Scientist: The binder covers a mostly helical surface of the target, a DUF1896 domain-containing protein from Chryseobacterium, where hydrophobic and charged side chains lie close together.

The target sequence is: MNKQKPDLSYFALRLKEFLSVSFPEKADDFKFITMRSKLAESAYENAFKEGHSISYCTEVSESILFEELIFSKYDLLFKVICNEFSLVIDDEDIRPLALQMLSECESVFSGYDFNENFEDSSDYDVLYTELTGSIQIWIEDHGLQ

The starting design, a 63-residue minibinder, is: MSEEELKEAVELVEEKSGLKLDKEEIKAVREVFADDDEDPEYAVELASVLAELIKMDRARKAA

Co-folded model of the target and the binder:
Amino acid sequence: MNKQKPDLSYFALRLKEFLSVSFPEKADDFKFITMRSKLAESAYENAFKEGHSISYCTEVSESILFEELIFSKYDLLFKVICNEFSLVIDDEDIRPLALQMLSECESVFSGYDFNENFEDSSDYDVLYTELTGSIQIWIEDHGLQ
Amino acid sequence: MSEEELKEAVELVEEKSGLKLDKEEIKAVREVFADDDEDPEYAVELASVLAELIKMDRARKAA
């Protein structure tokens, strides 16, 4: 449907799809999704009523919709598992393991500040190495089931 | 929010989705509508969004 203005459903479905890929731990949090979508829709509408361009309205609303969703811990865990454990983890088990490691490695993640530049920082390499070691220990302790 | 208000919200989401909601989905409806003191037109729009999100989740689980 080609609406002149995106509606609540547009923002909610778009956020849901994004979360499903990179923040699956948040993808079932419908309160989070609807609350963010409401804020994004309001920002779009307000900017539009003030006479701003569609491009500006889109930028403002997307900034709100995706706020604080800068760095995906899940994507990093997925990457570590693929790069370092592909010989021992079947492809179908990678995503379930990455999800499991989100909670198992919570203390490791808590020591870092995840900002826009984190992936280009030396802290990224340190975290990557810590996660590799933590996942190895977890696998040795629990086996591959 | 009252149990009567929750029942009305659940019925609206069930109508828009064509589904009978399970316990976890009803909990999600309660959480979404708990702080919503907006006008009735917004409540209808919100119920439509929840219906779509629930349908997406059920389709994903079925795959």

How do they meet?

Colleague: Through the binder's second and third helices and the loop between them. The structures and outcomes here are all computed, from predictions judged at the interface, and none is measured. Each mutant is compared with the working design, meaning the best so far.

Scientist: If the L46Q mutant were built, would it bind better than the starting design?

Colleague: Probably not; it is predicted to fall far short. Leu46, in the binder's third helix, rests against target Thr34. Glutamine trades that contact for a hydrogen bond to target Lys38, which apparently cannot repay the lost nonpolar packing.

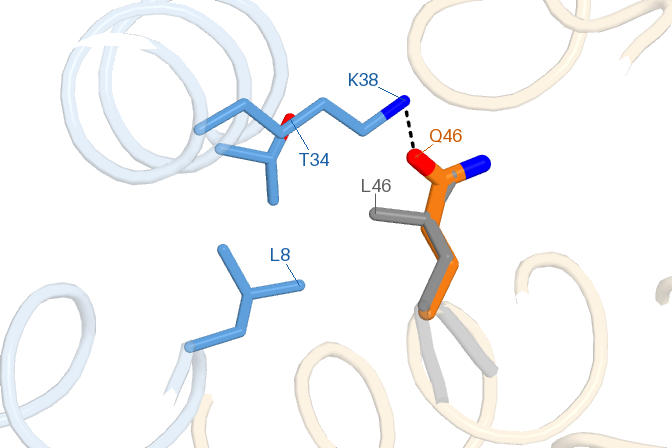
L46Q, with the old side chain in gray, the new one in orange, and target Leu8, Thr34 and Lys38 in blue. Throughout, dashed lines are the polar contacts of just the one model drawn; the text goes by what most predictions agree on, which may be fewer bonds.

Scientist: Would A28Q tighten or loosen the grip on the target?

Colleague: Tighten it, by the prediction. Binder Ala28, in the second helix, lies against target Phe30. Glutamine keeps that contact and reaches far enough to hydrogen-bond to the backbone of the target's Asp28, which plausibly explains the gain. A28Q joins the working design.

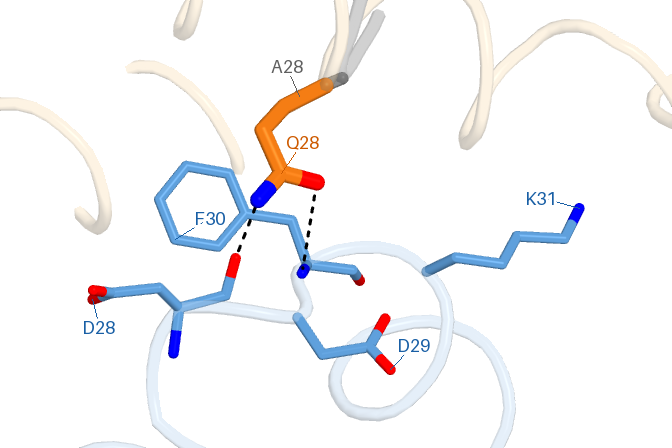
A28Q beside target Asp28, Asp29, Phe30 and Lys31.

Scientist: How would you characterise the impact of D57N on the bound state?

Colleague: The modelled bound state is essentially unaltered. Binder Asp57, in the third helix, forms a salt bridge with target Lys16 and touches target Phe30, but sits near the like-charged target Asp28. Asparagine keeps the ring contact and hydrogen-bonds to both charged residues. Losing the bridge and relieving the repulsion may cancel out. Asp57 stays.

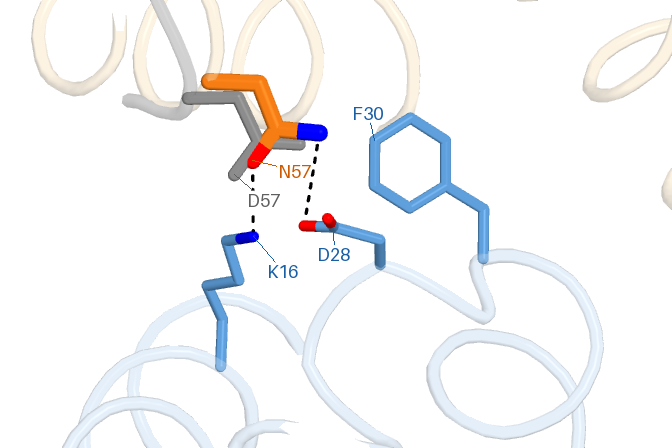
D57N among target Lys16, Asp28 and Phe30.

Scientist: Weaker or stronger: the binder with E31Q?

Colleague: Neither, as computed. Glu31, in the binder's second helix, only grazes target Lys31, and glutamine does the same. The charge seems to contribute little through so marginal a contact.

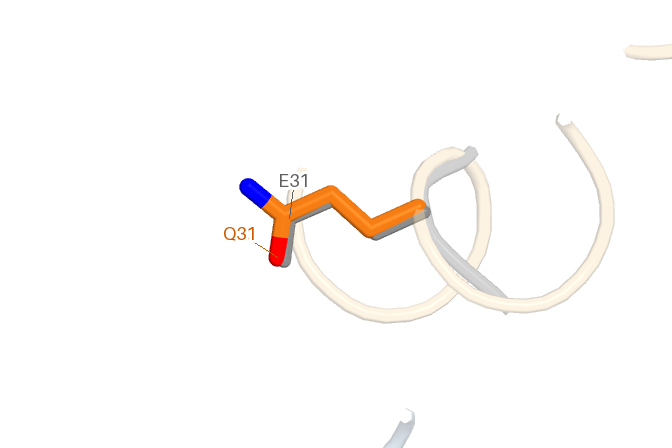
E31Q, with no target residue near enough to be drawn.

Scientist: Is E52V harmful or helpful to the complex?

Colleague: Very harmful, in the prediction. Glu52, in the binder's third helix, just brushes target Leu13, while valine packs against it. That looks like a sensible hydrophobic match, so these contacts don't explain the loss.

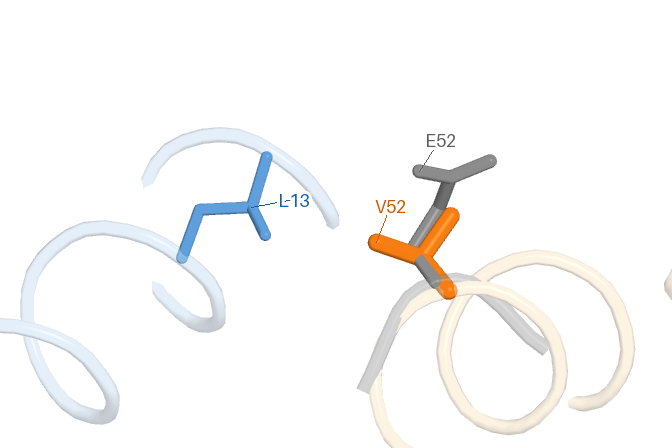
E52V next to target Leu13.

Scientist: Would you tag the D57Y mutant as better, worse or a tie?

Colleague: Worse, as modelled. Tyrosine leans on target Asp28, giving up the salt bridge to target Lys16 and the contact with target Phe30. Elsewhere, binder Leu46 gains packing with target Lys38, and binder Leu53 with target Ile33, but that apparently doesn't make up for it.

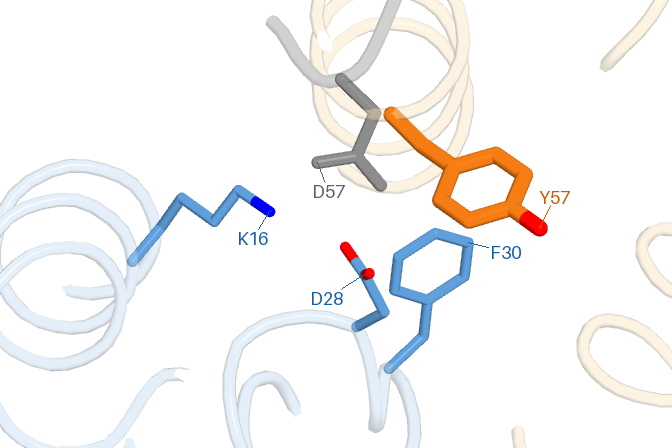
D57Y with target Lys16, Asp28 and Phe30.

Scientist: Suppose Y42E were built. Would it beat the working design?

Colleague: Probably not; they are predicted to be even. Tyr42, in the binder's third helix, lies against target Leu8 and Lys38. Glutamate finds no lasting contact, even with that lysine, which suggests the ring's packing is dispensable. The working design keeps Tyr42.

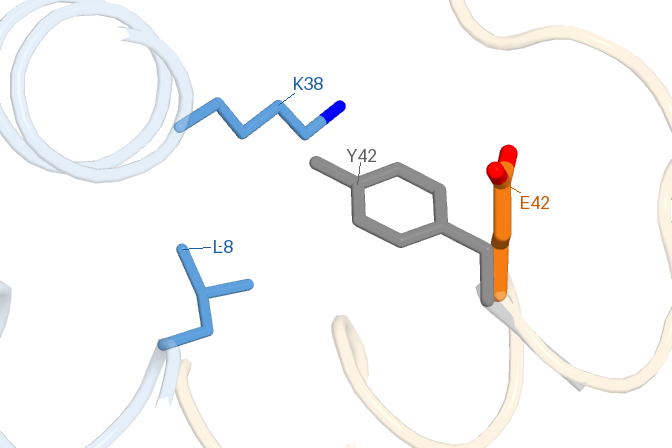
Y42E near target Leu8 and Lys38.

Scientist: Does I54T tighten the grip or loosen it?

Colleague: It is predicted to loosen it greatly. Ile54, in the binder's third helix, presses against target Phe30. With threonine the binder cannot be placed reliably, so there are no new contacts to read. A smaller, polar side chain may cover the ring poorly, or may unsettle the binder's own packing.

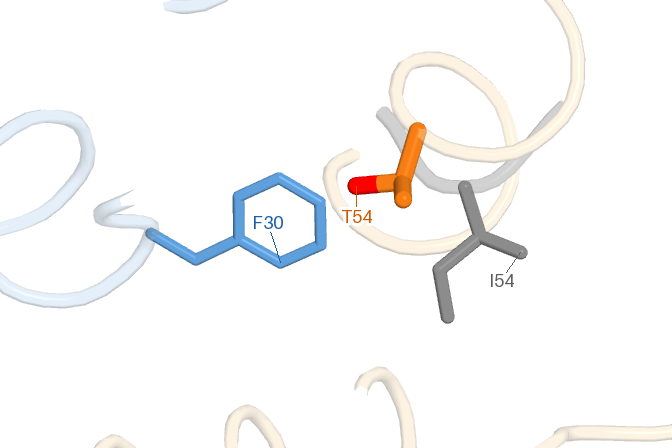
I54T by target Phe30, with the mutant laid onto the earlier design's pose.

Scientist: What does Q28V do to the bound state?

Colleague: The computed bound state is strongly destabilised. Valine still touches target Phe30, but its side chain cannot hydrogen-bond to the backbone of target Asp28. The salt bridge between binder Asp57 and target Lys16 also disappears, and both losses may contribute.

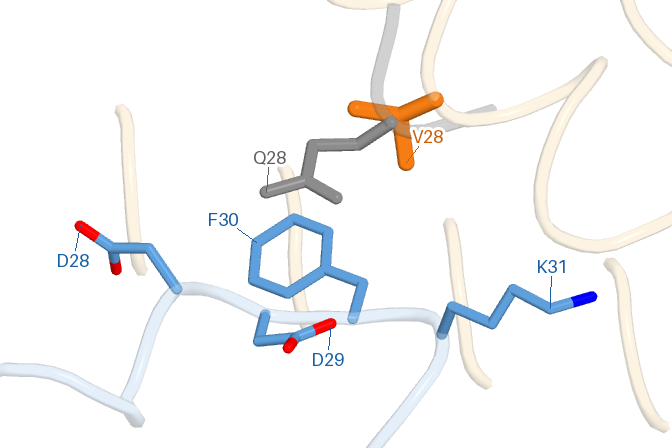
Q28V alongside target Asp28, Asp29, Phe30 and Lys31.

Scientist: Is binding weaker or stronger with E31I?

Colleague: Neither, by the prediction. Isoleucine settles against target Lys31, which binder Glu31 hardly reaches. Lysine's long carbon chain can accept a hydrophobic neighbour, but the extra packing seems to be worth little, and the change isn't kept.

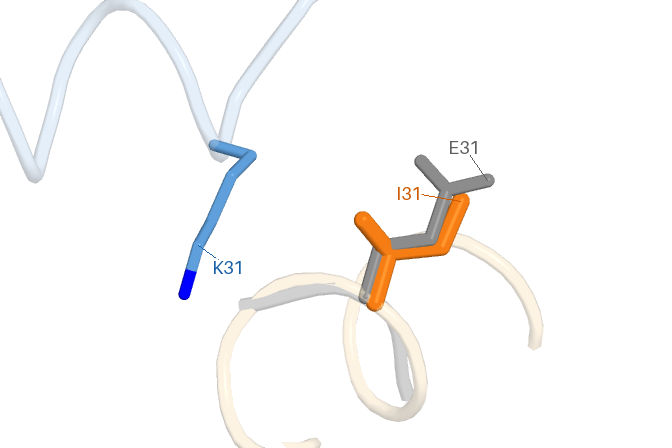
E31I beside target Lys31.

Scientist: Does E31D harm or help the complex?

Colleague: Neither; it is modelled as roughly neutral. The glancing contact with target Lys31 becomes a hydrogen bond involving the backbone. Aspartate keeps the charge on a shorter side chain, and its tie again suggests a tolerant position. Binder Glu31 stays.

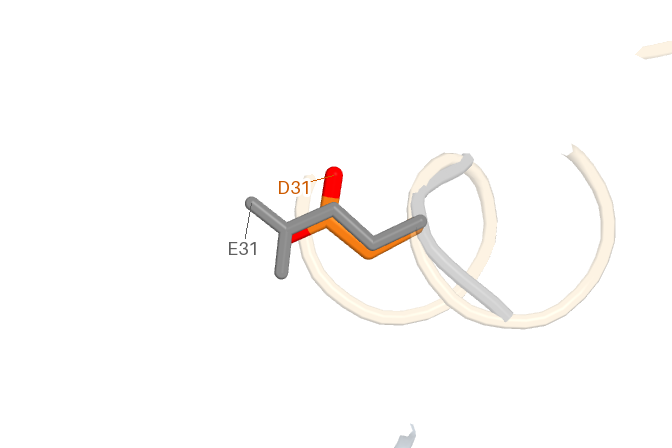
E31D, with no target residue close enough to appear.

Scientist: Better, worse or tie for Q28T?

Colleague: Far worse, as computed. Threonine keeps the contact with target Phe30 but loses the bond to the backbone of target Asp28. Its hydroxyl can donate a hydrogen bond, so what it lacks is probably reach. Like valine, it also branches close to the backbone, which helices tend to disfavor.

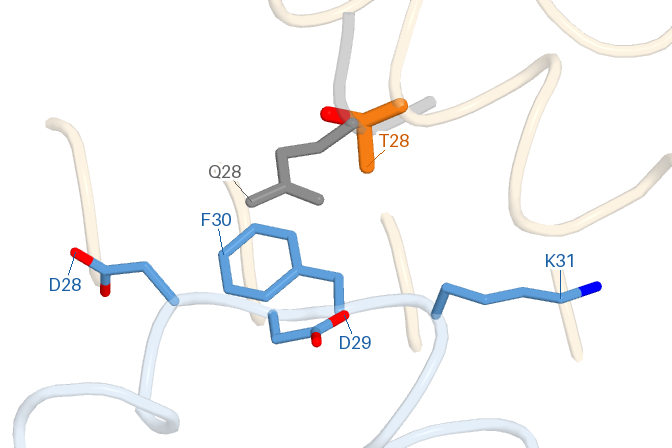
Q28T near target Asp28, Asp29, Phe30 and Lys31.

Scientist: If Q28D were made, would it outdo the working design?

Colleague: Probably not; it is expected to fall short. Aspartate also rests on target Phe30 without making glutamine's backbone bond. It is shorter, has no amide to donate a hydrogen bond, and brings negative charge toward the target's acidic loop, any of which could count against it.

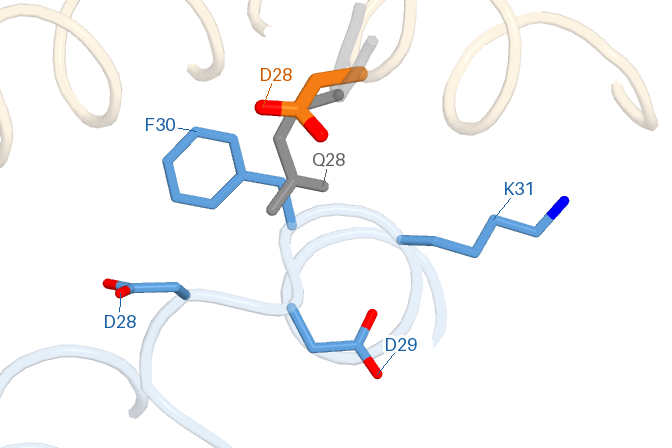
The binder's Q28D with target Asp28, Asp29, Phe30 and Lys31.

Scientist: Would the hold on the target be tighter or looser with V32D?

Colleague: Much looser, in the prediction. Val32, in the binder's second helix, nestles against target Phe30 and Lys31. With aspartate, no trustworthy bound arrangement emerges. Stripping water from a charge beside an aromatic ring probably costs more than the nearby lysine could return.

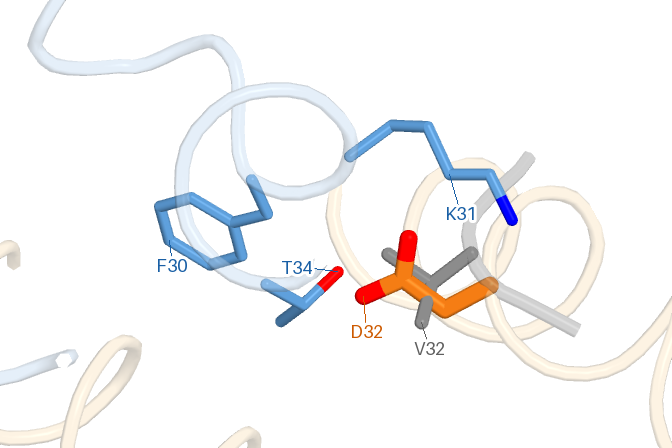
V32D among target Phe30, Lys31 and Thr34.

Scientist: How does M56E affect the bound state?

Colleague: Its predicted stability is about the same. Met56, in the binder's third helix, lies along target Lys16. Glutamate does likewise, without forming a salt bridge, while binder Leu53 picks up contact with target Ala12. Either long side chain seems adequate, so Met56 remains.

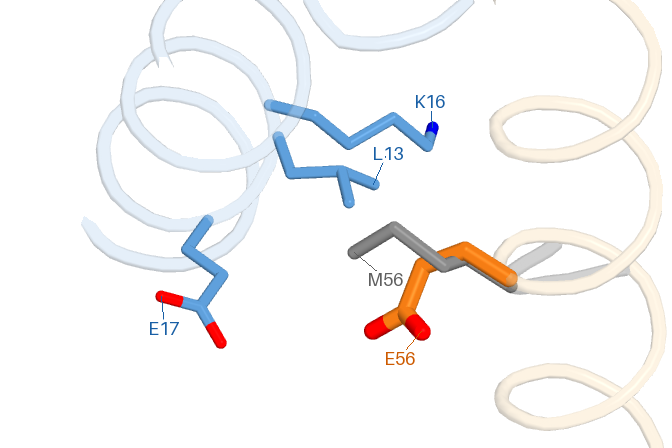
M56E near target Leu13, Lys16 and Glu17.

Scientist: Weaker or stronger with D57Q?

Colleague: Much weaker, as modelled. The binder shifts on the target, and glutamine ends up against target Asn46, in place of aspartate's contacts with target Lys16 and Phe30. Since asparagine ties, losing the charge is unlikely to be the whole reason. With both glutamine and tyrosine losing, the position may need a short side chain.

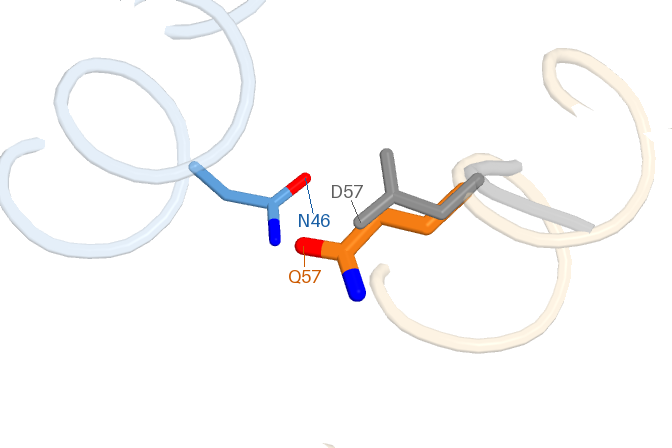
D57Q by target Asn46, with the old binder laid onto the new pose.

Scientist: Is Y42D helpful or harmful?

Colleague: Neither; the computed effect is roughly neutral. Aspartate gives up tyrosine's packing with target Leu8 and Lys38 and has no consistent partner, while binder Leu53 gains contact with target Ile33. As with glutamate, the ring seems little missed, though the change isn't carried forward.

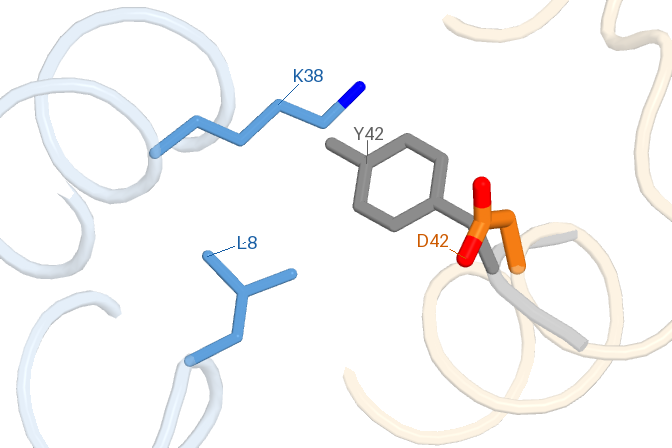
Y42D with target Leu8 and Lys38.

Scientist: Which tag fits L50K: better, worse or tie?

Colleague: Worse, by a wide predicted margin. Leu50, in the binder's third helix, sits against target Phe30, and the lysine mutant has no dependable position on the target. The likely difficulty is placing a charge where a hydrophobic side chain covers the ring.

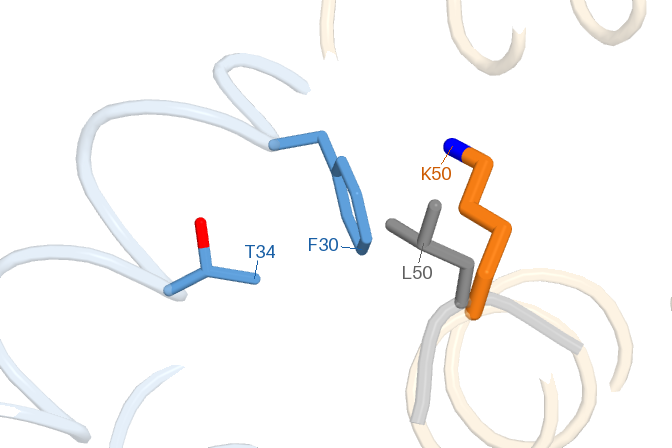
L50K beside target Phe30 and Thr34.

Scientist: Assuming E24K were built, would it beat the working design at binding?

Colleague: Most likely, yes, going by the prediction. Glu24, in the binder's second helix, makes no persistent contact with the target. Lysine lies against target Asp28 and forms a salt bridge with it. Binder Glu31 now sits near the like-charged target Asp29, but the new pairing apparently outweighs that. E24K joins the working design.

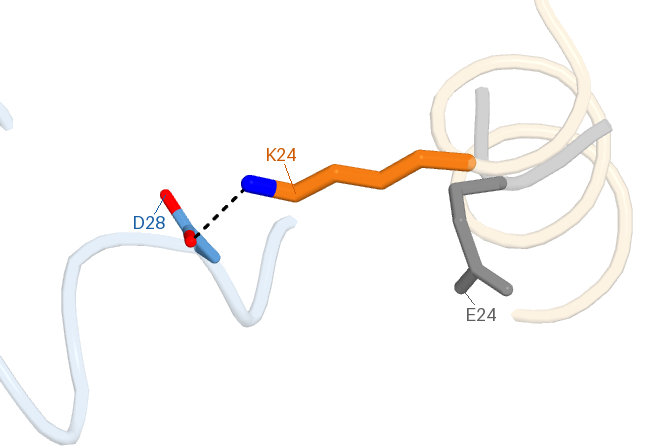
E24K next to target Asp28.

Scientist: Which design comes out best overall?

Colleague: The one carrying A28Q and E24K. It is predicted to bind far better than the start, and its interface is modelled with confidence.

Its sequence is: MSEEELKEAVELVEEKSGLKLDKKEIKQVREVFADDDEDPEYAVELASVLAELIKMDRARKAA

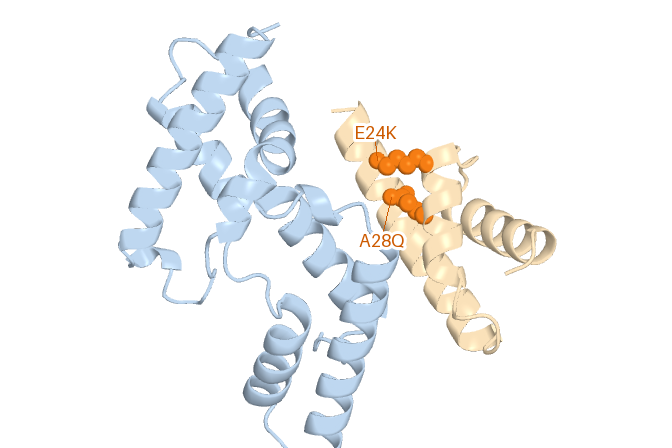
The whole final complex, with the target in pale blue, the binder in pale orange, and the side chains changed by E24K and A28Q as orange spheres.

Scientist: So what does this target want from a binder?

Colleague: The predictions favor hydrophobic cover for target Phe30, supplied by binder Val32, Leu50 and Ile54, with binder Leu46 against target Thr34. The polar or charged replacement tried at each of these costs a great deal.

At the target's acidic loop, they favor long side chains with matching chemistry: lysine at binder position 24 to pair with target Asp28, and glutamine at binder position 28 to reach that residue's backbone. Alanine, valine, threonine and aspartate all do less well than that glutamine.

Binder position 57 is best kept a short polar partner for target Lys16, either aspartate or asparagine. Binder Glu52 is favored over valine, and in the final model it hydrogen-bonds to target Ser9 and lies against target Leu13. Binder positions 31, 42 and 56 tolerate the changes tried without gaining from them. What the predictions warn against is polarity in the hydrophobic patch, a shorter side chain at binder position 28, and extra bulk at binder position 57.